Mutating a minibinder against a carboxypeptidase regulatory-like domain

The target is a carboxypeptidase regulatory-like domain-containing protein from Planctomycetia.

Target sequence: MMGRAALAVMVAGAWGCRDEGVVRPEAPIFPAQGKVTFEGEPAAGAFVVFSPKAAPKSGQEGFTPRATVRADGTFSLTSATEGDGAPAGDYAVTVRWSKPVKQGNELVAGPNVIPKAYADPATTPLQATIRESDNELEPFAITRK

Starting binder sequence: SSEEDRRRAEAALRDPNVREMILNHAVNIKTYFPGDPEGKELFLRAFKRQAEQQGYSPAEVAAMQRELRRAMQ

Predicted complex (target, then binder):
Amino acid sequence: MMGRAALAVMVAGAWGCRDEGVVRPEAPIFPAQGKVTFEGEPAAGAFVVFSPKAAPKSGQEGFTPRATVRADGTFSLTSATEGDGAPAGDYAVTVRWSKPVKQGNELVAGPNVIPKAYADPATTPLQATIRESDNELEPFAITRK
Amino acid sequence: SSEEDRRRAEAALRDPNVREMILNHAVNIKTYFPGDPEGKELFLRAFKRQAEQQGYSPAEVAAMQRELRRAMQ
Repeated sequence: MMGRAALAVMVAGAWGCRDEGVVRPEAPIFPAQGKVTFEGEPAAGAFVVFSPKAAPKSGQEGFTPRATVRADGTFSLTSATEGDGAPAGDYAVTVRWSKPVKQGNELVAGPNVIPKAYADPATTPLQATIRESDNELEPFAITRK
Repeated sequence: SSEEDRRRAEAALRDPNVREMILNHAVNIKTYFPGDPEGKELFLRAFKRQAEQQGYSPAEVAAMQRELRRAMQ
């Protein structure tokens, strides 16, 4: 059970849903870019999820904007097509950051270095509003406390 | 069939979940295993196992791995 935690967090987040889910939202999608730092450093490789605060609109069921944080700390949200953004609305924002490490002949995920509150939509203090325009989000500057 | 396999592989590479998975792996490989061919191969193997666990066919996985190799250049 725990021995398979290797890339689970990093890969599972990115693998999201294989369902088909190749659902194109009925609502318009607006570009959204942001940045994540932890203790002042770019959170390179971290995974960001935007969880809608309101119930999903018709045609958007099960769709959750997400992104990988780049080496410089920036990210671009993906909803239906790579880098397209997100539907307008308010979102709780979660972040997980587990760096890969070698252990013998295997690659495993290191521990999530960001406090656990940031990984749960119910507890995360991070939020964002996506507007019907291009969105340059305020940086998410995360600290240990 | 091989034609059907190719068609499915092309569709998988257009899936935004697949694109995000490839991007995530490419960023992590380049950030944490620069100049480390052994680490890169471990990463490709882990990627393959995860894709198989998600139900992708061998043809789809091969195409996704080729794209990952390209993305991590």

All structures and changes in binding here are computed predictions, not measurements.

Round 1 pairs N24Y in binder helix 2 with G39A in helix 3. N24 hydrogen-bonds to target T68, and G39 grazes target K102. Against the starting design, the pair is predicted to make a better binder, and it becomes the parent sequence. Y24 trades the hydrogen bond for packing across target V11, F47 and T68, while A39 only brushes K102 and L107. The ring plausibly covers this largely nonpolar patch better, though neither mutation is tested alone.

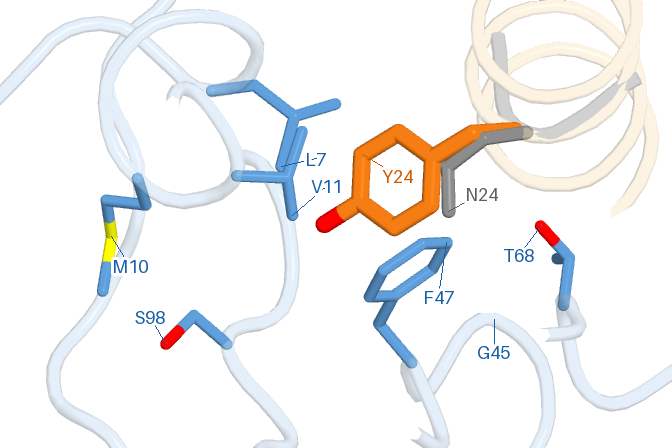
N24Y beside target V11, F47 and T68, with the old side chain gray, the new one orange and target residues blue. Here and below, any dashes link polar atoms that lie close in one sampled model; the description keeps to bonds found in a majority of the models.

Round 2 makes A39E, replacing that lightly engaged alanine. The variant shows about the same predicted binding as the parent and is not kept. E39 forms a salt bridge with target K102, but binder D36 loses its own, so one acid may simply replace another.

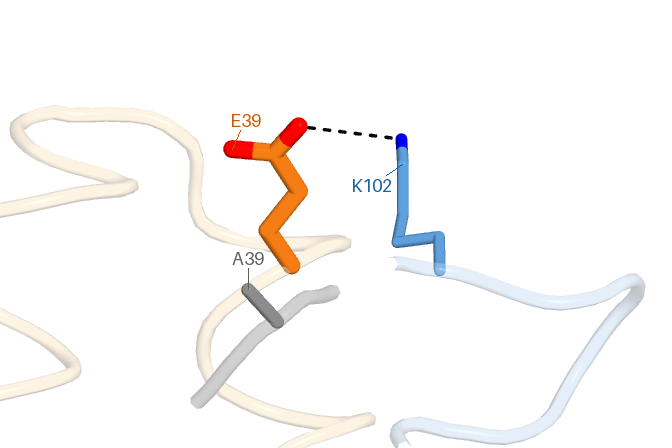
A39E beside target K102.

Round 3 combines F47V and E60D. Binder F47 rests against target W15, and E60, in helix 4, pairs with target R18. With both mutations, modelled binding stays roughly level, and the parent stands. Neither shorter side chain keeps a steady contact, suggesting that the original contacts contribute little.

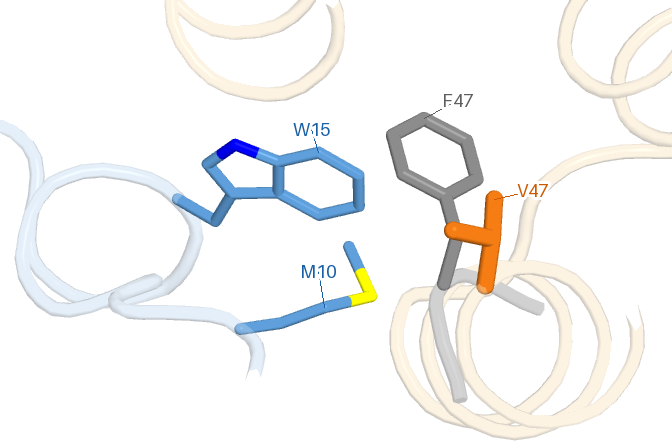
Binder F47V near target M10 and W15.

Round 4 tries F33H in the loop after helix 2, where F33 lies against target P100, V101, K102 and L107. Should the binder carry it, affinity is expected to hold about steady, so F33 stays. H33 retains P100 and L107 and hydrogen-bonds to the P100 backbone, perhaps offsetting the reduced packing.

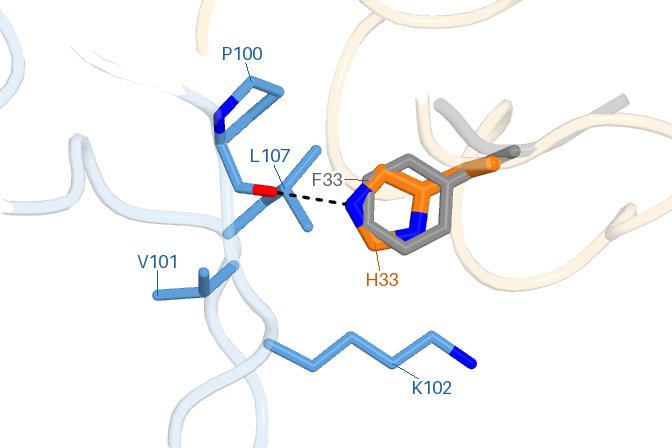
F33H among target P100, V101, K102 and L107.

Round 5 makes E20W in helix 2, replacing a hydrogen-bond partner of target T78. Against the parent sequence, it is predicted to give a poorer binder and is dropped. W20 lies against target F47 and R66, the T78 bond disappears, and binder L23 leaves target T68. A bulky, uncharged ring probably fits this polar spot badly.

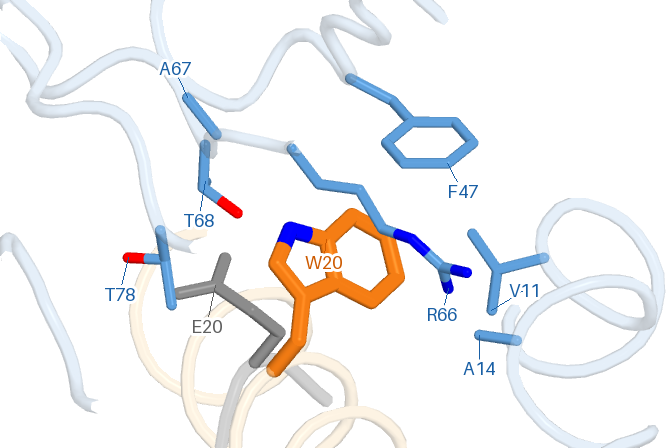
E20W near target F47, R66, T68 and T78.

Round 6 combines F33Y, in the ring that covers target P100 and its neighbors, with E38N, in a helix 3 acid paired with target K102. The variant shows essentially unchanged predicted binding and is set aside. Y33 hydrogen-bonds to the P100 and K102 backbones, while N38 hardly reaches K102. The mutations may cancel, or both may matter little.

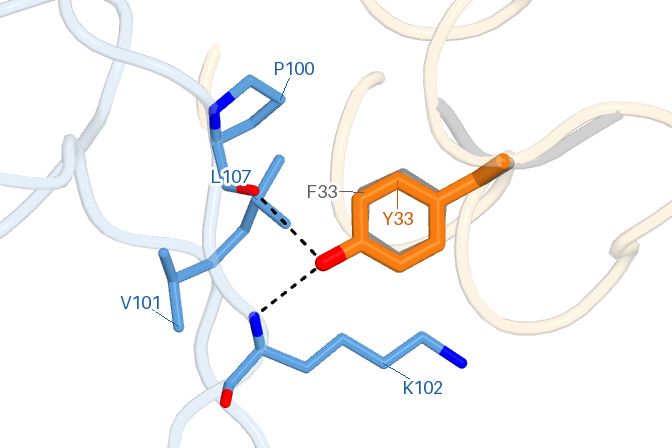
F33Y among target P100, V101, K102 and L107.

Round 7 makes Y56W and E60L. Binder Y56, in the loop before helix 4, leans on target W15 and R18, and E60 pairs with R18. With these mutations, computed binding stays about where it was, and the parent remains. Neither replacement holds a steady contact, again suggesting that the R18 region is dispensable.

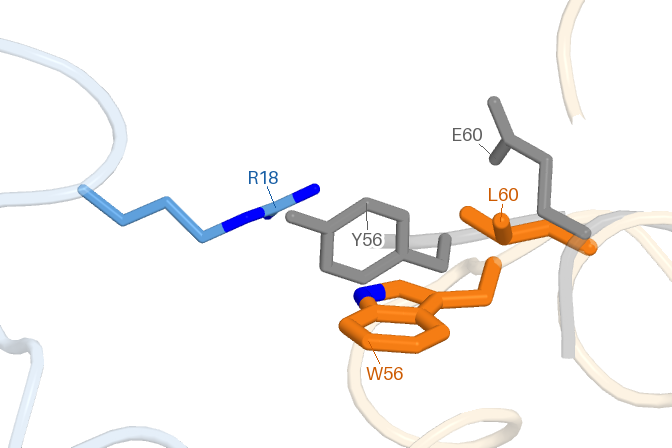
Y56W and E60L near target R18, with the old binder overlaid on the new pose.

Round 8 tries L42V and A51G in helix 3. L42 contacts target N105, E106 and L107, and A51 contacts target W15. Should the binder carry both, its predicted affinity changes little, and neither is kept. V42 retains N105 and E106, while G51 only skims W15. These positions appear to tolerate trimming.

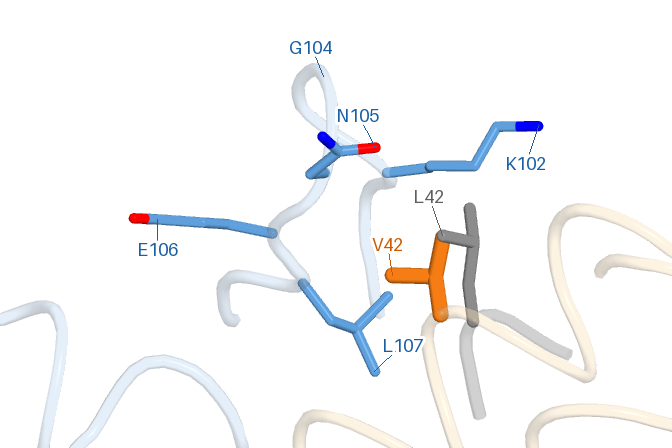
L42V beside target N105, E106 and L107.

Round 9 makes P16R early in helix 2, where the proline sits against target A80. Against the parent, it is predicted to leave a weaker binder and is discarded. R16 hydrogen-bonds to the backbones of target G62 and S79 and lies against F63, but comes close to target R66. Repulsion between the arginines, or losing proline's rigidity, may outweigh the new contacts.

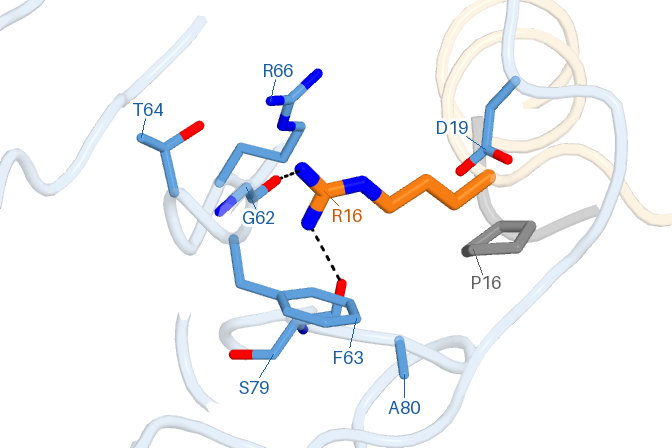
P16R near target G62, F63, R66, S79 and A80.

Round 10 pairs N28Q with E38D. N28, in helix 2, hydrogen-bonds to the target G45 backbone and nestles against G45 and P100, while E38 pairs with target K102. The variant shows poorer predicted binding and is not kept. Q28 adds a bond to the target S98 backbone but stops packing against G45, and D38 loses the salt bridge. Since losing that bridge is tolerated in round 6, the longer amide is a suspect, though it is not isolated.

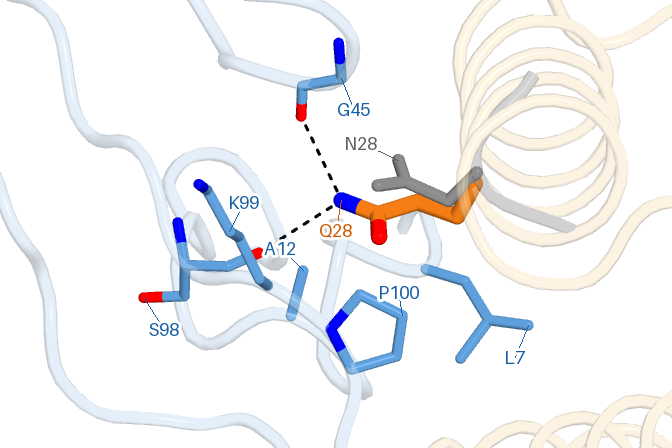
N28Q near target G45, S98 and P100.

Round 11 combines E20D, at the partner of target T78, with L42Q, at the leucine against target N105 through L107. With both, modelled binding stays about the same, and the parent stands. D20 switches to a salt bridge with target R66, and Q42 hydrogen-bonds to the N105 backbone. Unlike tryptophan, a short acid at position 20 seems to find an adequate substitute contact.

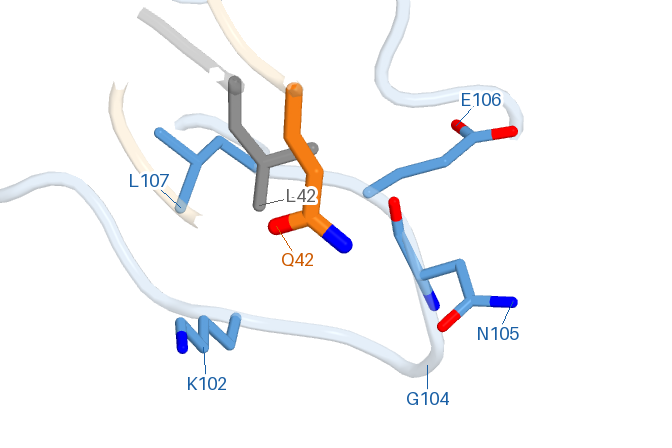
L42Q beside target N105, E106 and L107.

Round 12 makes Y24L and Q50V. Y24 spans target V11, F47 and T68, while Q50, in helix 3, touches target A8 and W15 and hydrogen-bonds to the V9 backbone. Should the binder carry both, affinity is predicted to fall sharply, so they are dropped. L24 reaches only G45 and T68, V50 packs without the hydrogen bond, and binder N28 loses its hold on target G45. This agrees with round 1 in favoring a ring at 24, although Q50V may share the cost.

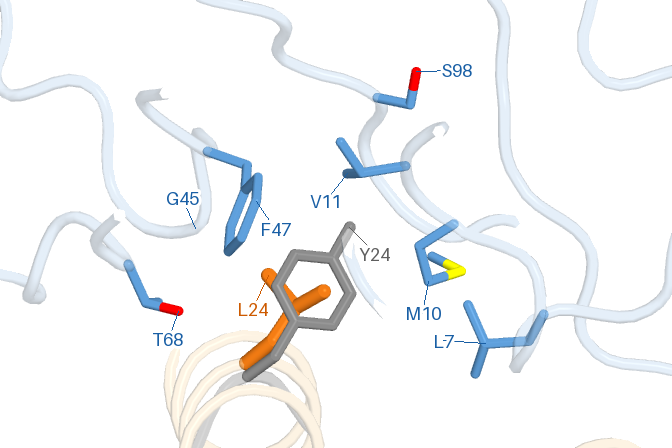
Y24L near target V11, G45, F47 and T68.

Round 13 combines D36E and Y56I, both in binder loops. D36 pairs with target K102, and Y56 rests on target W15 and R18. Against the parent, the pair is predicted to make a much poorer binder and is discarded. E36 keeps the salt bridge, I56 has no steady contact, and the pose shifts, breaking contacts with target T68, A80 and E82. Round 7 tolerates losing the Y56 contacts, so the shift is the likelier explanation, but its cause is unclear.

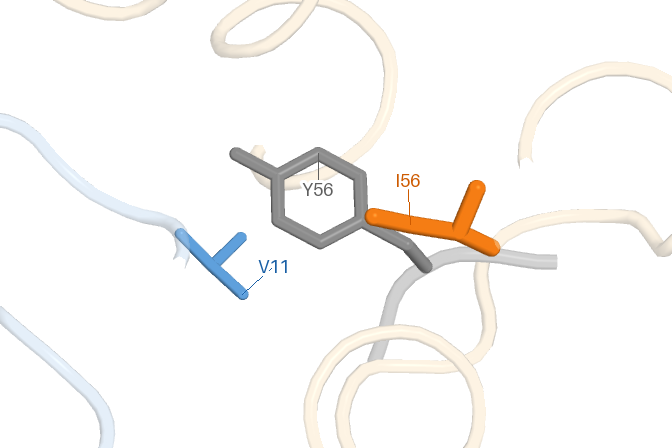
Y56I near target V11, with the old binder overlaid on the new pose.

Round 14 makes L23I and R45K. L23, in helix 2, touches target T68, and R45, in helix 3, hydrogen-bonds to the target N105 backbone. The variant shows better predicted binding and becomes the parent sequence. I23 now lies against target E82, and K45 has no steady contact. These contacts do not explain the gain or assign it to either mutation.

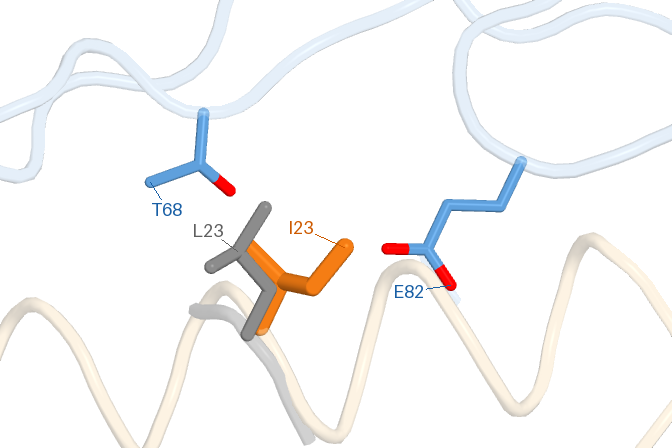
L23I near target T68 and E82.

Round 15 tries D36P at the loop acid paired with target K102. With this mutation, computed binding drops steeply, and D36 stays. Proline makes no steady contact, and binder E38 also loses its bridge to K102. Round 2 tolerates losing the D36 bridge when another acid steps in, so the cost may come from leaving K102 unpaired or distorting the loop.

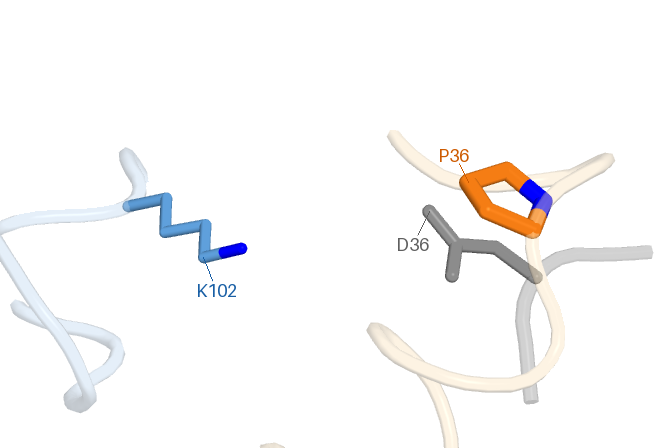
D36P near target K102.

Round 16 makes F43M in helix 3, where F43 contacts target P100 and L107. Should the binder carry it, affinity is predicted to rise, and the mutation is kept. M43 retains L107 and reaches target L7, while binder Y24 moves from target V11 to W15. Flexible methionine may fit between the leucines better than a rigid ring.

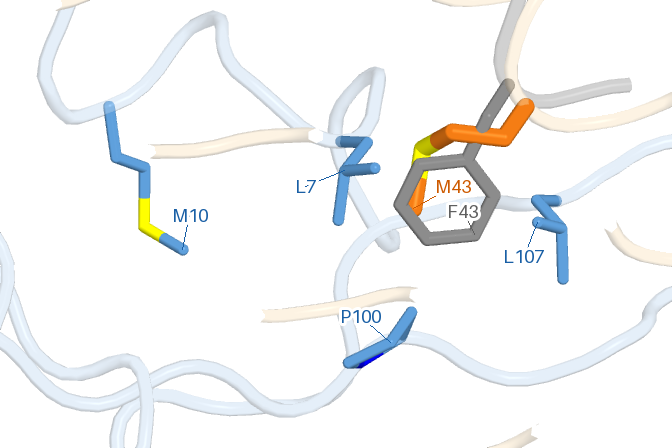
F43M among target L7, M10, P100 and L107.

The best design carries L23I, N24Y, G39A, F43M and R45K. It is predicted to bind far better than the start, with a confidently modelled interface.

Final binder sequence: SSEEDRRRAEAALRDPNVREMIIYHAVNIKTYFPGDPEAKELMLKAFKRQAEQQGYSPAEVAAMQRELRRAMQ

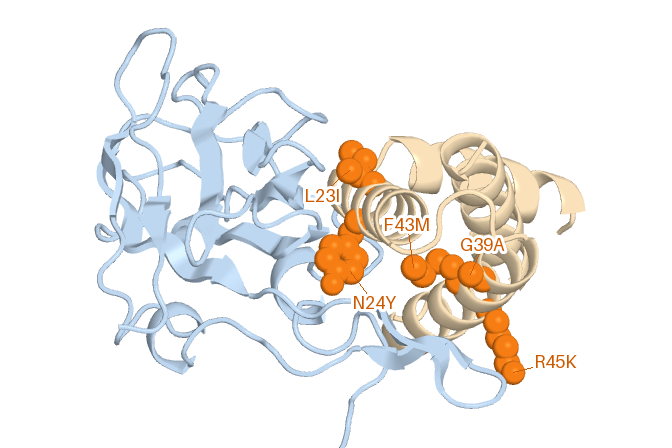
The final complex, with the target pale blue, the binder pale orange and side chains that differ from the start shown as orange spheres.

The predictions favor an interface built on binder helix 2, the following loop and helix 3. They favor tyrosine at 24 against target W15, F47 and T68, and flexible, nonpolar methionine at 43 against target L7 and L107. Around these, they support a small acid or glutamate at 20 near target T78 and R66, asparagine at 28 against target G45, a ring at 33 over target P100, and aspartate at 36 facing target K102. Binder I23, A39 and K45 belong to improving pairs, but their individual value is unknown.

Binder positions 42, 47, 51 and 60 appear tolerant, and extra hydrogen bonds or salt bridges do not reliably help. The predictions argue against arginine at 16, tryptophan at 20 and proline at 36, and against the pairs N28Q with E38D, Y24L with Q50V, and D36E with Y56I.